Side-chain replacements in an antibody Fv against a ParE-like toxin

The starting design is an antibody Fv set against a bacterial ParE-like toxin domain protein from a type II toxin-antitoxin system. All structures and binding effects here are computed, and however plausible, none has been measured.

Target sequence: MRILVTPTFERTVKKLHRQQKTALDEAVRTIASQPAAGETKVGDLAGVQVYKFRMGNLLCLLACRALDENTLKLLMVGPHENFYRDLKRLDG

Starting heavy and light chains: VH: QVQLKQSGPGLVAPSQSLSITCTVSGFSLSDYWISWVRQPPGKGLEWLGVIFPKGTTAYNSALKSRLTISKDNSKSQVFLKMNSLQSEDTARYYCASQLYPDDGMQYWGQGTSVTVSA VL: DVLMTQSPLSLPVSLGDQASISCRSSQSLRGYSGNPLLEWYLQKPGQSPKLLIYKVSNRASGVPNRFSGSGSGTDFTLKISRVEAEDLGVYYCFQSGFLPMTFGGGTKLEIK

Here is the predicted structure of the unmutated complex.
């Protein structure tokens, strides 16, 4: 599975501490190996999958899009609050 | 002290299933990754799969239809099951563990020698 | 799948020589967090593999400083500055950043 990222995702990851990166890595590997673990979105976010996970005590969301059966693009990661509003602002 | 101890049968008939248990001590399976790796006699290492702390699994692409990795956190045990064994599955099978994704596989079991003979 | 190719397959040395082992990947190992998850393992005869280097260049606990790792992108190198008898065995590179995780074919370090 090839993994691609958006600039937004990349900037967020650079700010994470090691424990936060560990939680994110497990989430990325989970949805890459089991795409059904994510919730498929509709409407403005059609084709986007969103996976819920915890980063410490904080509920976070990971948004991604399968580009083909071997390629996953990571769009955004962050706290649940305002996540969908911010995700809709990404050009994609 | 972290230890991984393996158990399981050493001789398996063709077309049968293999089951190997990796019993861990010195850490919690809810925190650690467990990978399975095999090595045919005289050959290199081959990664088989991983079970993550939360129980999600990923497998070697060529073998995934025959592999199941599972665990019982309360017993500190991780299980490898492989179906439909053939002679080319003869190998030494290892479990290995890591705490963080970027730490590498720091702790290894002693390995289980499995022979598939006609 | 990411193919990992090691060279040489066999590396005969005299004790005290410098040794250099190459590992190349079929695609960049730069992951979504930036750093490649490239590891080196040593397997001595009759033993389980032992982690030497993780994250390209970080020595695992108890690994002597004569071992060093370097590289980026698709090209990675393990160097041993002065080979000792305890260093003999088969060296494997391993990428753990992409699923499935994959080993290189191995490099046997042996005495001339």
């Amino acid at each position: 599975m090839r993994i691609l990222v958006t600039p937004t995702f990349e900037r967020t990851v650079k700010k994470l501490h090691r424990q936060q990166k560990t939680a994110l890595d497990e989430a990325v590997r989970t949805i890459a190996s089991q795409p059904a673990a994510g919730e498929t979105k509709v409407g403005d976010l059609a084709g986007v999958q969103v996976y819920k996970f915890r980063m410490g005590n904080l509920l976070c969301l990971l948004a991604c899009r399968a580009l083909d059966e071997n390629t996953l693009k990571l769009l955004m990661v962050g706290p649940h609050e305002n996540f969908y509003r911010d995700l809709k602002r990404l050009d994609g | 002290q972290v230890q991984l101890k393996q158990s399981g049968p050493g001789l398996v008939a063709p077309s049968q299933s293999l089951s190997i248990t990796c019993t861990v001590s010195g850490f919690s399976l809810s925190d650690y990754w467990i990978s399975w790796v095999r090595q045919p006699p005289g050959k290199g290492l081959e990664w088989l799969g991983v079970i993550f702390p939360k129980g999600t699994t990923a497998y070697n692409s060529a073998l995934k239809s025959r592999l199941t990795i599972s665990k019982d956190n309360s017993k500190s045990q991780v299980f490898l099951k492989m179906n439909s064994l053939q002679s080319e599955d003869t190998a030494r099978y290892y479990c290995a563990s890591q705490l963080y994704p970027d730490d590498g596989m720091q702790y290894w079991g002693q390995g289980t020698s499995v022979t598939v003979s006609a | 799948d990411v193919l990992m190719t090691q060279s040489p397959l066999s590396l005969p040395v005299s004790l005290g020589d410098q040794a250099s082992i190459s590992c190349r990947s079929s695609q960049s190992l730069r992951g979504y967090s930036g750093n490649p998850l490239l590891e080196w393992y040593l397997q001595k005869p009759g033993q389980s593999p032992k982690l030497l280097i993780y994250k390209v260049s970080n020595r695992a606990s108890g690994v002597p400083n004569r071992f060093s790792g370097s590289g980026s992108g698709t090209d990675f190198t393990l160097k041993i500055s002065r080979v000792e008898a305890e260093d003999l065995g088969v060296y494997y590179c391993f990428q753990s950043g992409f699923l499935p995780m994959t080993f290189g074919g191995g490099t046997k370090l042996e005495i001339k």

Residues are numbered sequentially along each chain, not by an antibody numbering scheme. The Fv lies along the target helix running from Arg18 to Ser33. In CDR-H3, heavy Asp102 and Asp103 form salt bridges with target Arg18, while heavy Tyr100 and Pro101 rest against target Thr22. Farther along, heavy Trp33 and Phe52 meet target Arg29, and heavy Pro53 and Lys54 meet target Glu26.

Light Tyr32, in CDR-L1, nestles among target Phe9, Leu24, Val28 and Leu74 and hydrogen bonds to target Asp25. Nearby, light Arg30 pairs with target Glu10. CDR-L3 reaches target Arg29, Ser33 and the N-terminus.

1. Light G97Q ranks lower than the starting design. Light Gly97, in CDR-L3, only grazes target Arg29, and with glutamine there the complex cannot be placed reliably. Glycine may be needed for lack of room, or for a backbone turn that other residues adopt less easily. The replacement is dropped.

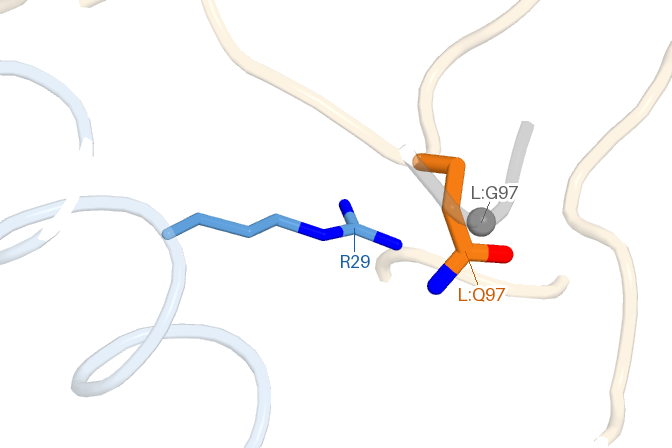
Light G97Q beside target Arg29, with the old side chain in gray, the new one in orange and target residues in blue. The close-ups each come from a single predicted structure, whose polar contacts are dashed; a bond that most other predictions lack is treated as absent in the text.

2. Light G97L is predicted to weaken binding, and glycine stays. Its faint contact with target Arg29 again gives way to an uncertain arrangement. Since a polar and a nonpolar side chain both fall short, size or loop shape is a likelier cause than polarity.

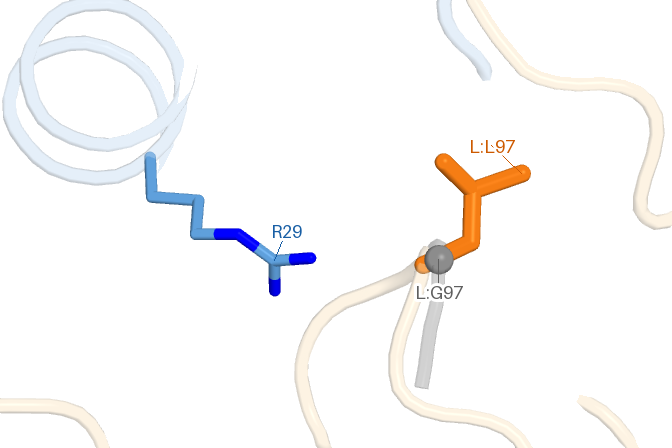
Light G97L near target Arg29.

3. Heavy Y100M is predicted to bind much worse and is not kept. Heavy Tyr100 lies against target Thr22, whereas the methionine variant yields no dependable model of the complex. A flexible chain may be a poor substitute for a broad, rigid ring in this part of CDR-H3.

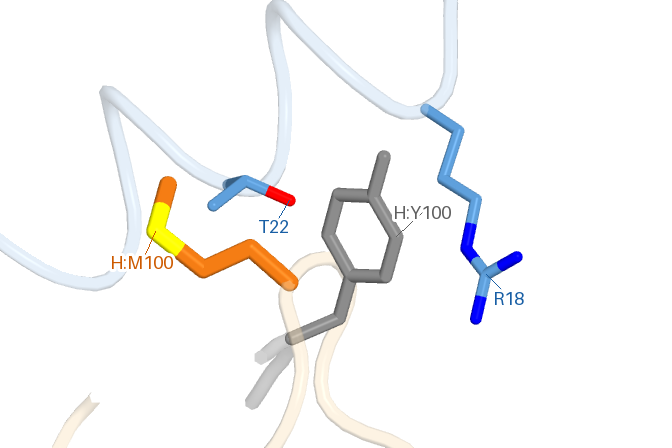
Heavy Y100M with target Arg18 and Thr22, the variant overlaid on the earlier design's pose.

4. Light S96Q is computed to be unfavorable. Light Ser96, in CDR-L3, hydrogen bonds through its backbone to target Arg29, and the glutamine variant has no well-defined placement. A longer side chain could disturb the loop that presents this backbone, though that is only an inference. The starting design remains the best so far.

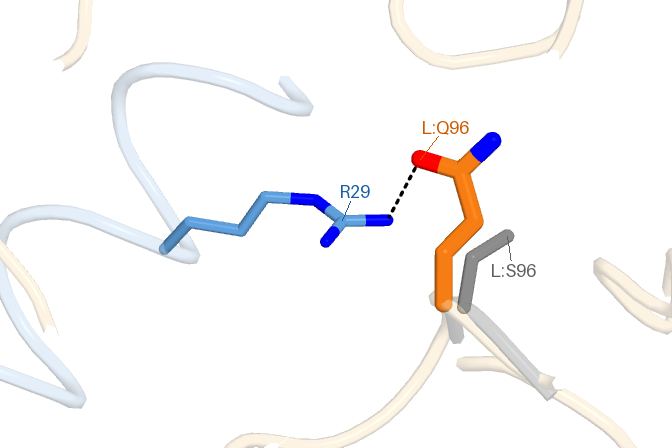
Light S96Q next to target Arg29.

5. Heavy K54S is predicted to strengthen binding. In CDR-H2, heavy Lys54 leans against target Glu26 without forming a salt bridge, while serine makes a hydrogen bond to it. A short hydroxyl side chain seems to suit this spacing better than a long, mobile one, even one of complementary charge. Heavy Thr56 loses its contact with target Gln34, and heavy Tyr100 its contact with target Thr22. Heavy Ser54 is carried forward in the best design so far.

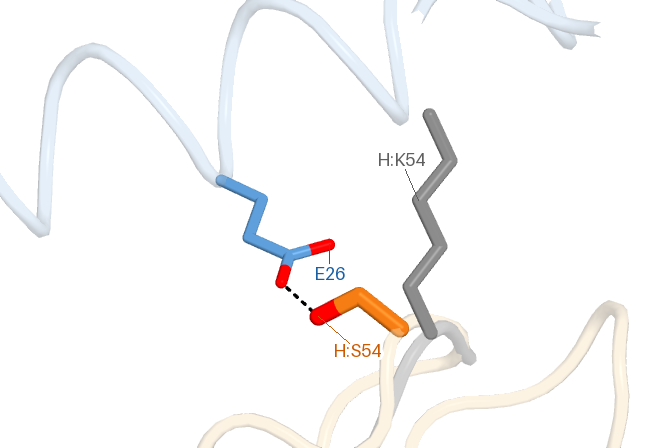
Heavy K54S at target Glu26, with the old binder overlaid on the new pose.

6. Heavy P53F ranks far below the best design so far. Heavy Pro53 now makes only glancing contact with target Glu26, and with phenylalanine the Fv finds no convincing position. Proline probably matters more for shaping CDR-H2 than for touching the target, and a bulky ring may also crowd the helix. Proline stays.

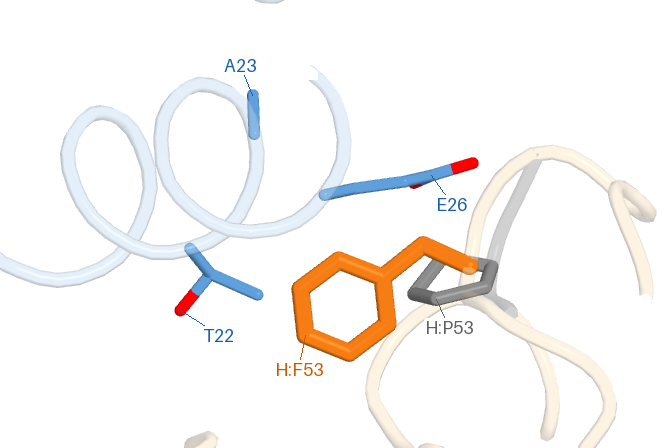
Heavy P53F with target Thr22, Ala23 and Glu26, the variant overlaid on the earlier design's pose.

7. Light S33R is predicted to bind much better. Light Ser33, in CDR-L1, has no consistent contact with the target. Arginine reaches across to lie against target Val13 and Lys21 and forms a salt bridge with target Asp25, which light Tyr32 already engages. The positive charge of target Lys21 is close by, but the ion pair and the added packing appear to outweigh any repulsion. The best design so far now carries heavy K54S + light S33R.

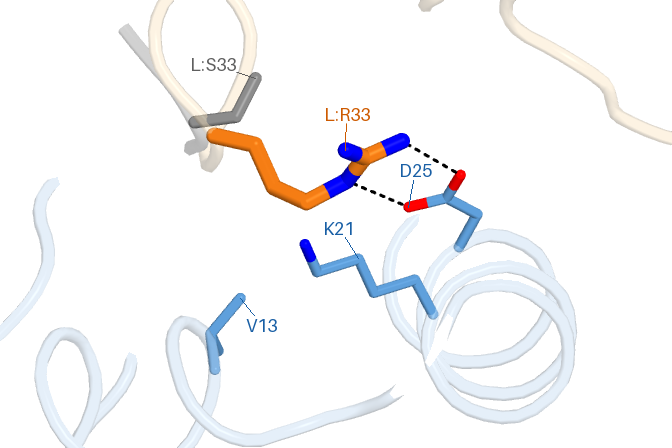
Light S33R among target Val13, Lys21 and Asp25.

8. Light F98Q leaves the ranking about level. At this point light Phe98, in CDR-L3, only brushes target Met1, and glutamine brushes target Met1 and Arg29. Light Arg33 also slips off target Lys21. Neither side chain at light 98 is much engaged, which may explain why such different chemistry is tolerated. Phenylalanine is retained.

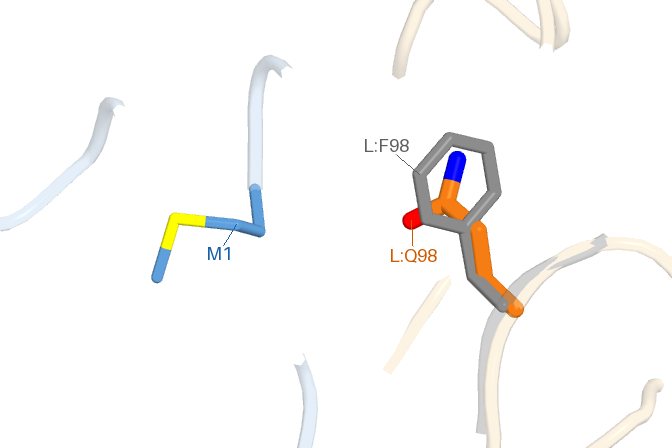
Light F98Q near target Met1.

9. Heavy T56R is predicted to be harmless, with no clear gain. Heavy Thr56, in CDR-H2, skims target Glu26 and Thr30. Arginine extends instead to target Tyr51, lying against it and forming a hydrogen bond. The cost of ordering a long side chain at the rim may cancel what the new contact offers. The replacement is not adopted.

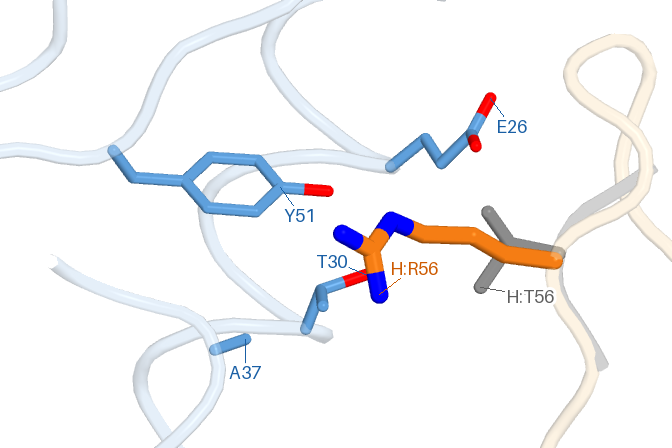
Heavy T56R with target Glu26, Thr30, Ala37 and Tyr51.

10. Light S96A is predicted to be harmful, so serine stays. The backbone hydrogen bond to target Arg29 is present with either residue, and the contacts do not explain the loss. Taken with step 4, the result suggests that serine's small size and hydroxyl together help support CDR-L3.

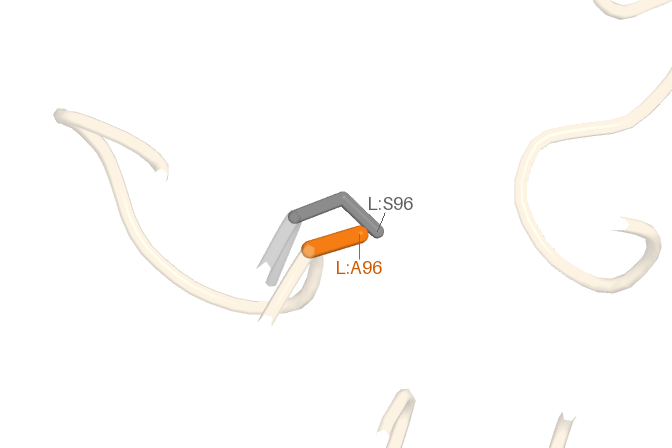
Light S96A, with no target residue close enough to be drawn.

11. Light Q27Y ranks far lower and is discarded. In the best design so far, light Gln27 of CDR-L1 hydrogen bonds to the backbone of target Met1. Tyrosine makes no lasting contact with the target. The flexible amide can apparently reach a backbone group that the stiffer ring cannot, and nothing makes up for the missing bond.

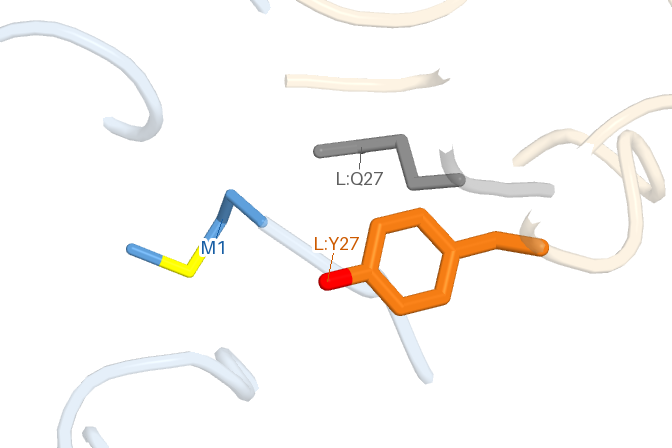
Light Q27Y beside target Met1.

12. Heavy Y100D is computed to be strongly unfavorable. Heavy Tyr100 now rests against target Arg18. Aspartate keeps that contact and adds a salt bridge, while light Arg33 loses touch with target Lys21. Heavy Asp102 and Asp103 already pair with target Arg18, so more acid may add little and crowd the loop with negative charge. Methionine also ranks far lower here, which points to the loss of the tyrosine ring as a shared cause. Tyrosine is kept.

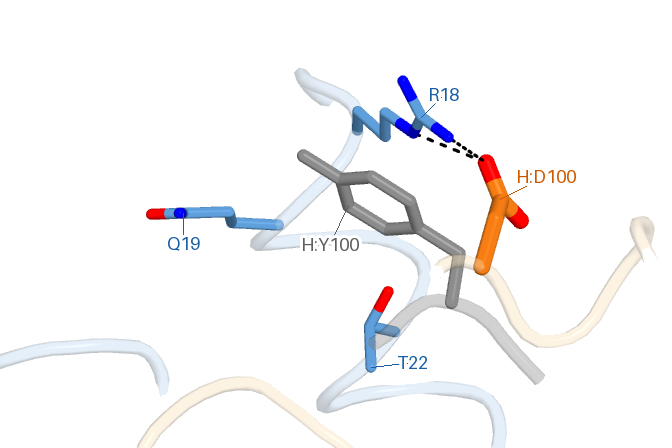
Heavy Y100D with target Arg18, Gln19 and Thr22.

13. Heavy P101L is predicted to weaken binding greatly. Proline and leucine both sit against target Thr22 and Asp25, so the visible differences lie elsewhere. Heavy Trp33 loses its contacts with target Asp25 and Glu26, and light Arg33 parts from target Lys21. The compact, rigid proline probably holds CDR-H3 in a shape that lets its neighbors settle onto the helix, and it remains in place.

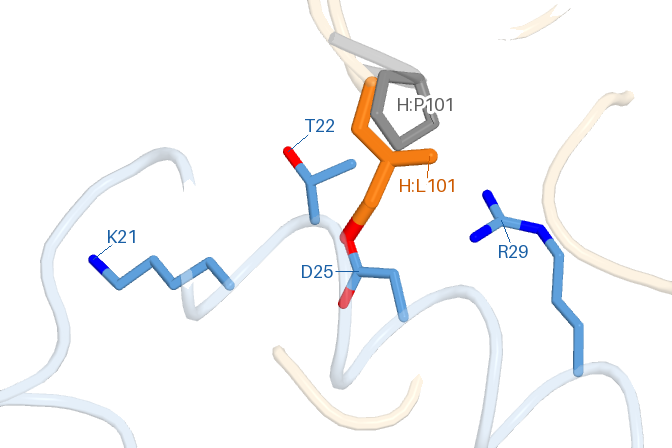
Heavy P101L with target Lys21, Thr22, Asp25 and Arg29.

14. Heavy S54K is predicted to bind far worse than the best design so far. It restores the original lysine, this time alongside light Arg33. Where serine hydrogen bonds to target Glu26, lysine leaves the complex without a reliable arrangement. This agrees with step 5 and suggests that light Arg33 does not make the serine dispensable. Heavy Ser54 stays.

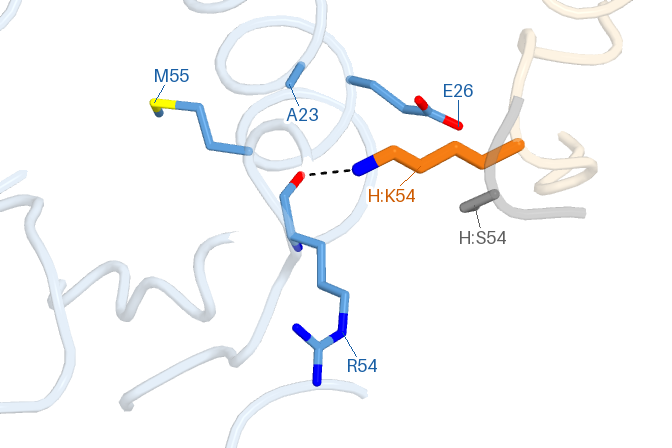
Heavy S54K with target Ala23, Glu26, Arg54 and Met55.

15. Light L99I makes essentially no difference to predicted binding. Leucine and isoleucine at this CDR-L3 position both lie against target Arg29 and Ser33, so the site seems to accept either branching pattern. The backbone of heavy Thr57 gains a hydrogen bond to target Gln34, without a clear benefit. Leucine is retained.

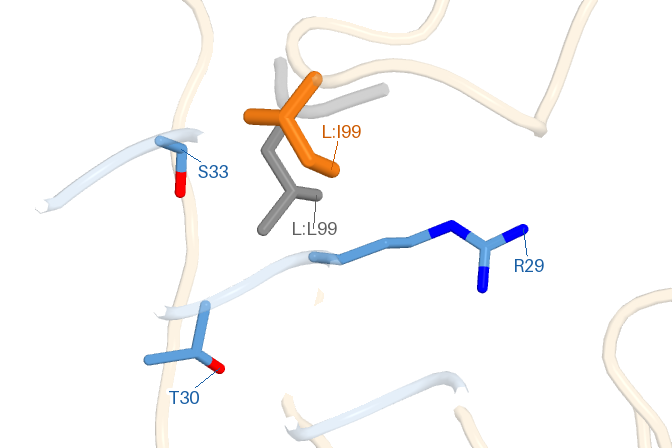
Light L99I with target Arg29, Thr30 and Ser33.

16. Heavy F52Y is predicted to be very harmful. Both rings sit against target Glu26, and the contacts give no account of so large a drop. The added hydroxyl might lack room or a hydrogen-bonding partner in this part of CDR-H2. The best design so far is unchanged.

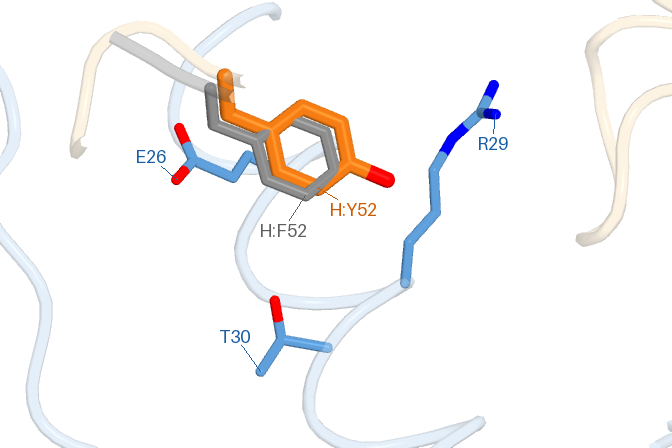
Heavy F52Y with target Glu26, Arg29 and Thr30.

17. Heavy W33Y ranks much lower, and tryptophan stays. Heavy Trp33, in CDR-H1, now spans target Thr22, Asp25, Glu26 and Arg29, on successive turns of the helix. Tyrosine reaches only target Thr22, and light Arg33 loses its contact with target Lys21. The smaller ring seems unable to cover the surface that the indole does.

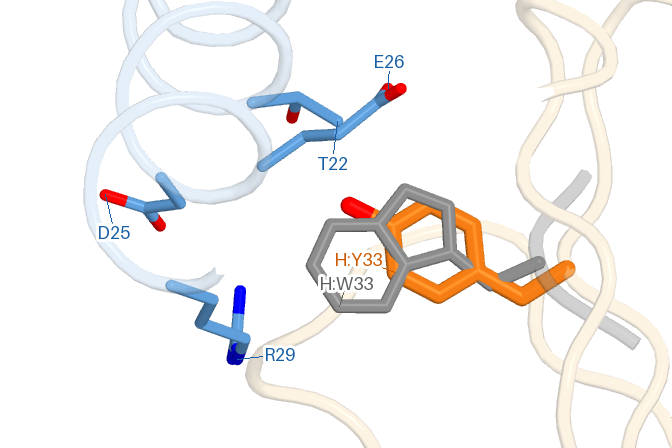
Heavy W33Y with target Thr22, Asp25, Glu26 and Arg29.

The best design overall is heavy K54S + light S33R. It ranks far higher than the starting design, and its interface is predicted with moderate confidence.

Final heavy and light chains: VH: QVQLKQSGPGLVAPSQSLSITCTVSGFSLSDYWISWVRQPPGKGLEWLGVIFPSGTTAYNSALKSRLTISKDNSKSQVFLKMNSLQSEDTARYYCASQLYPDDGMQYWGQGTSVTVSA VL: DVLMTQSPLSLPVSLGDQASISCRSSQSLRGYRGNPLLEWYLQKPGQSPKLLIYKVSNRASGVPNRFSGSGSGTDFTLKISRVEAEDLGVYYCFQSGFLPMTFGGGTKLEIK

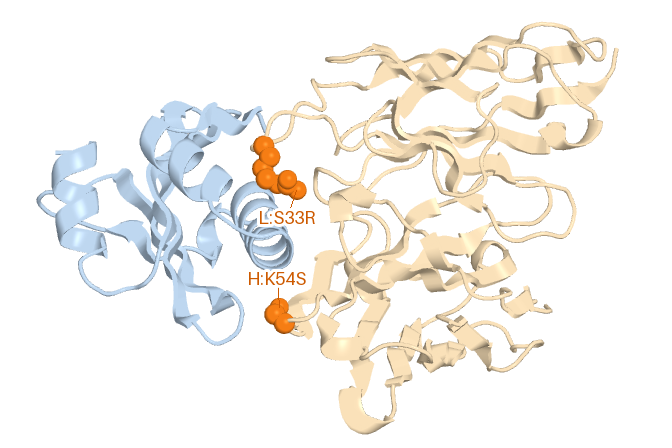
The whole final complex, with the target in pale blue, the binder in pale orange and the side chains that differ from the start as orange spheres.

For this target, the predictions favor a binder that covers the helix from Arg18 to Ser33 and gives its acidic residues partners of the right reach. Target Asp25 suits a long, positive arginine at light 33, and target Glu26 a short serine at heavy 54. The helix face favors tryptophan at heavy 33, phenylalanine at heavy 52 and tyrosine at heavy 100, while the target's N-terminal backbone favors glutamine at light 27. Light Tyr32 in the hydrophobic patch and heavy Asp102 and Asp103 at target Arg18 also carry the modelled interface, though no step tests them.

The predictions also favor keeping the residues that probably shape the loops: heavy Pro53 and Pro101, and light Ser96 and Gly97. Heavy 56, light 98 and light 99 each tolerate the replacement tried, without gain. They argue against adding bulk at those loop-shaping positions, against altering the heavy-chain aromatic residues even conservatively, and against choosing a residue for opposite charge alone, as with lysine at heavy 54 or aspartate at heavy 100.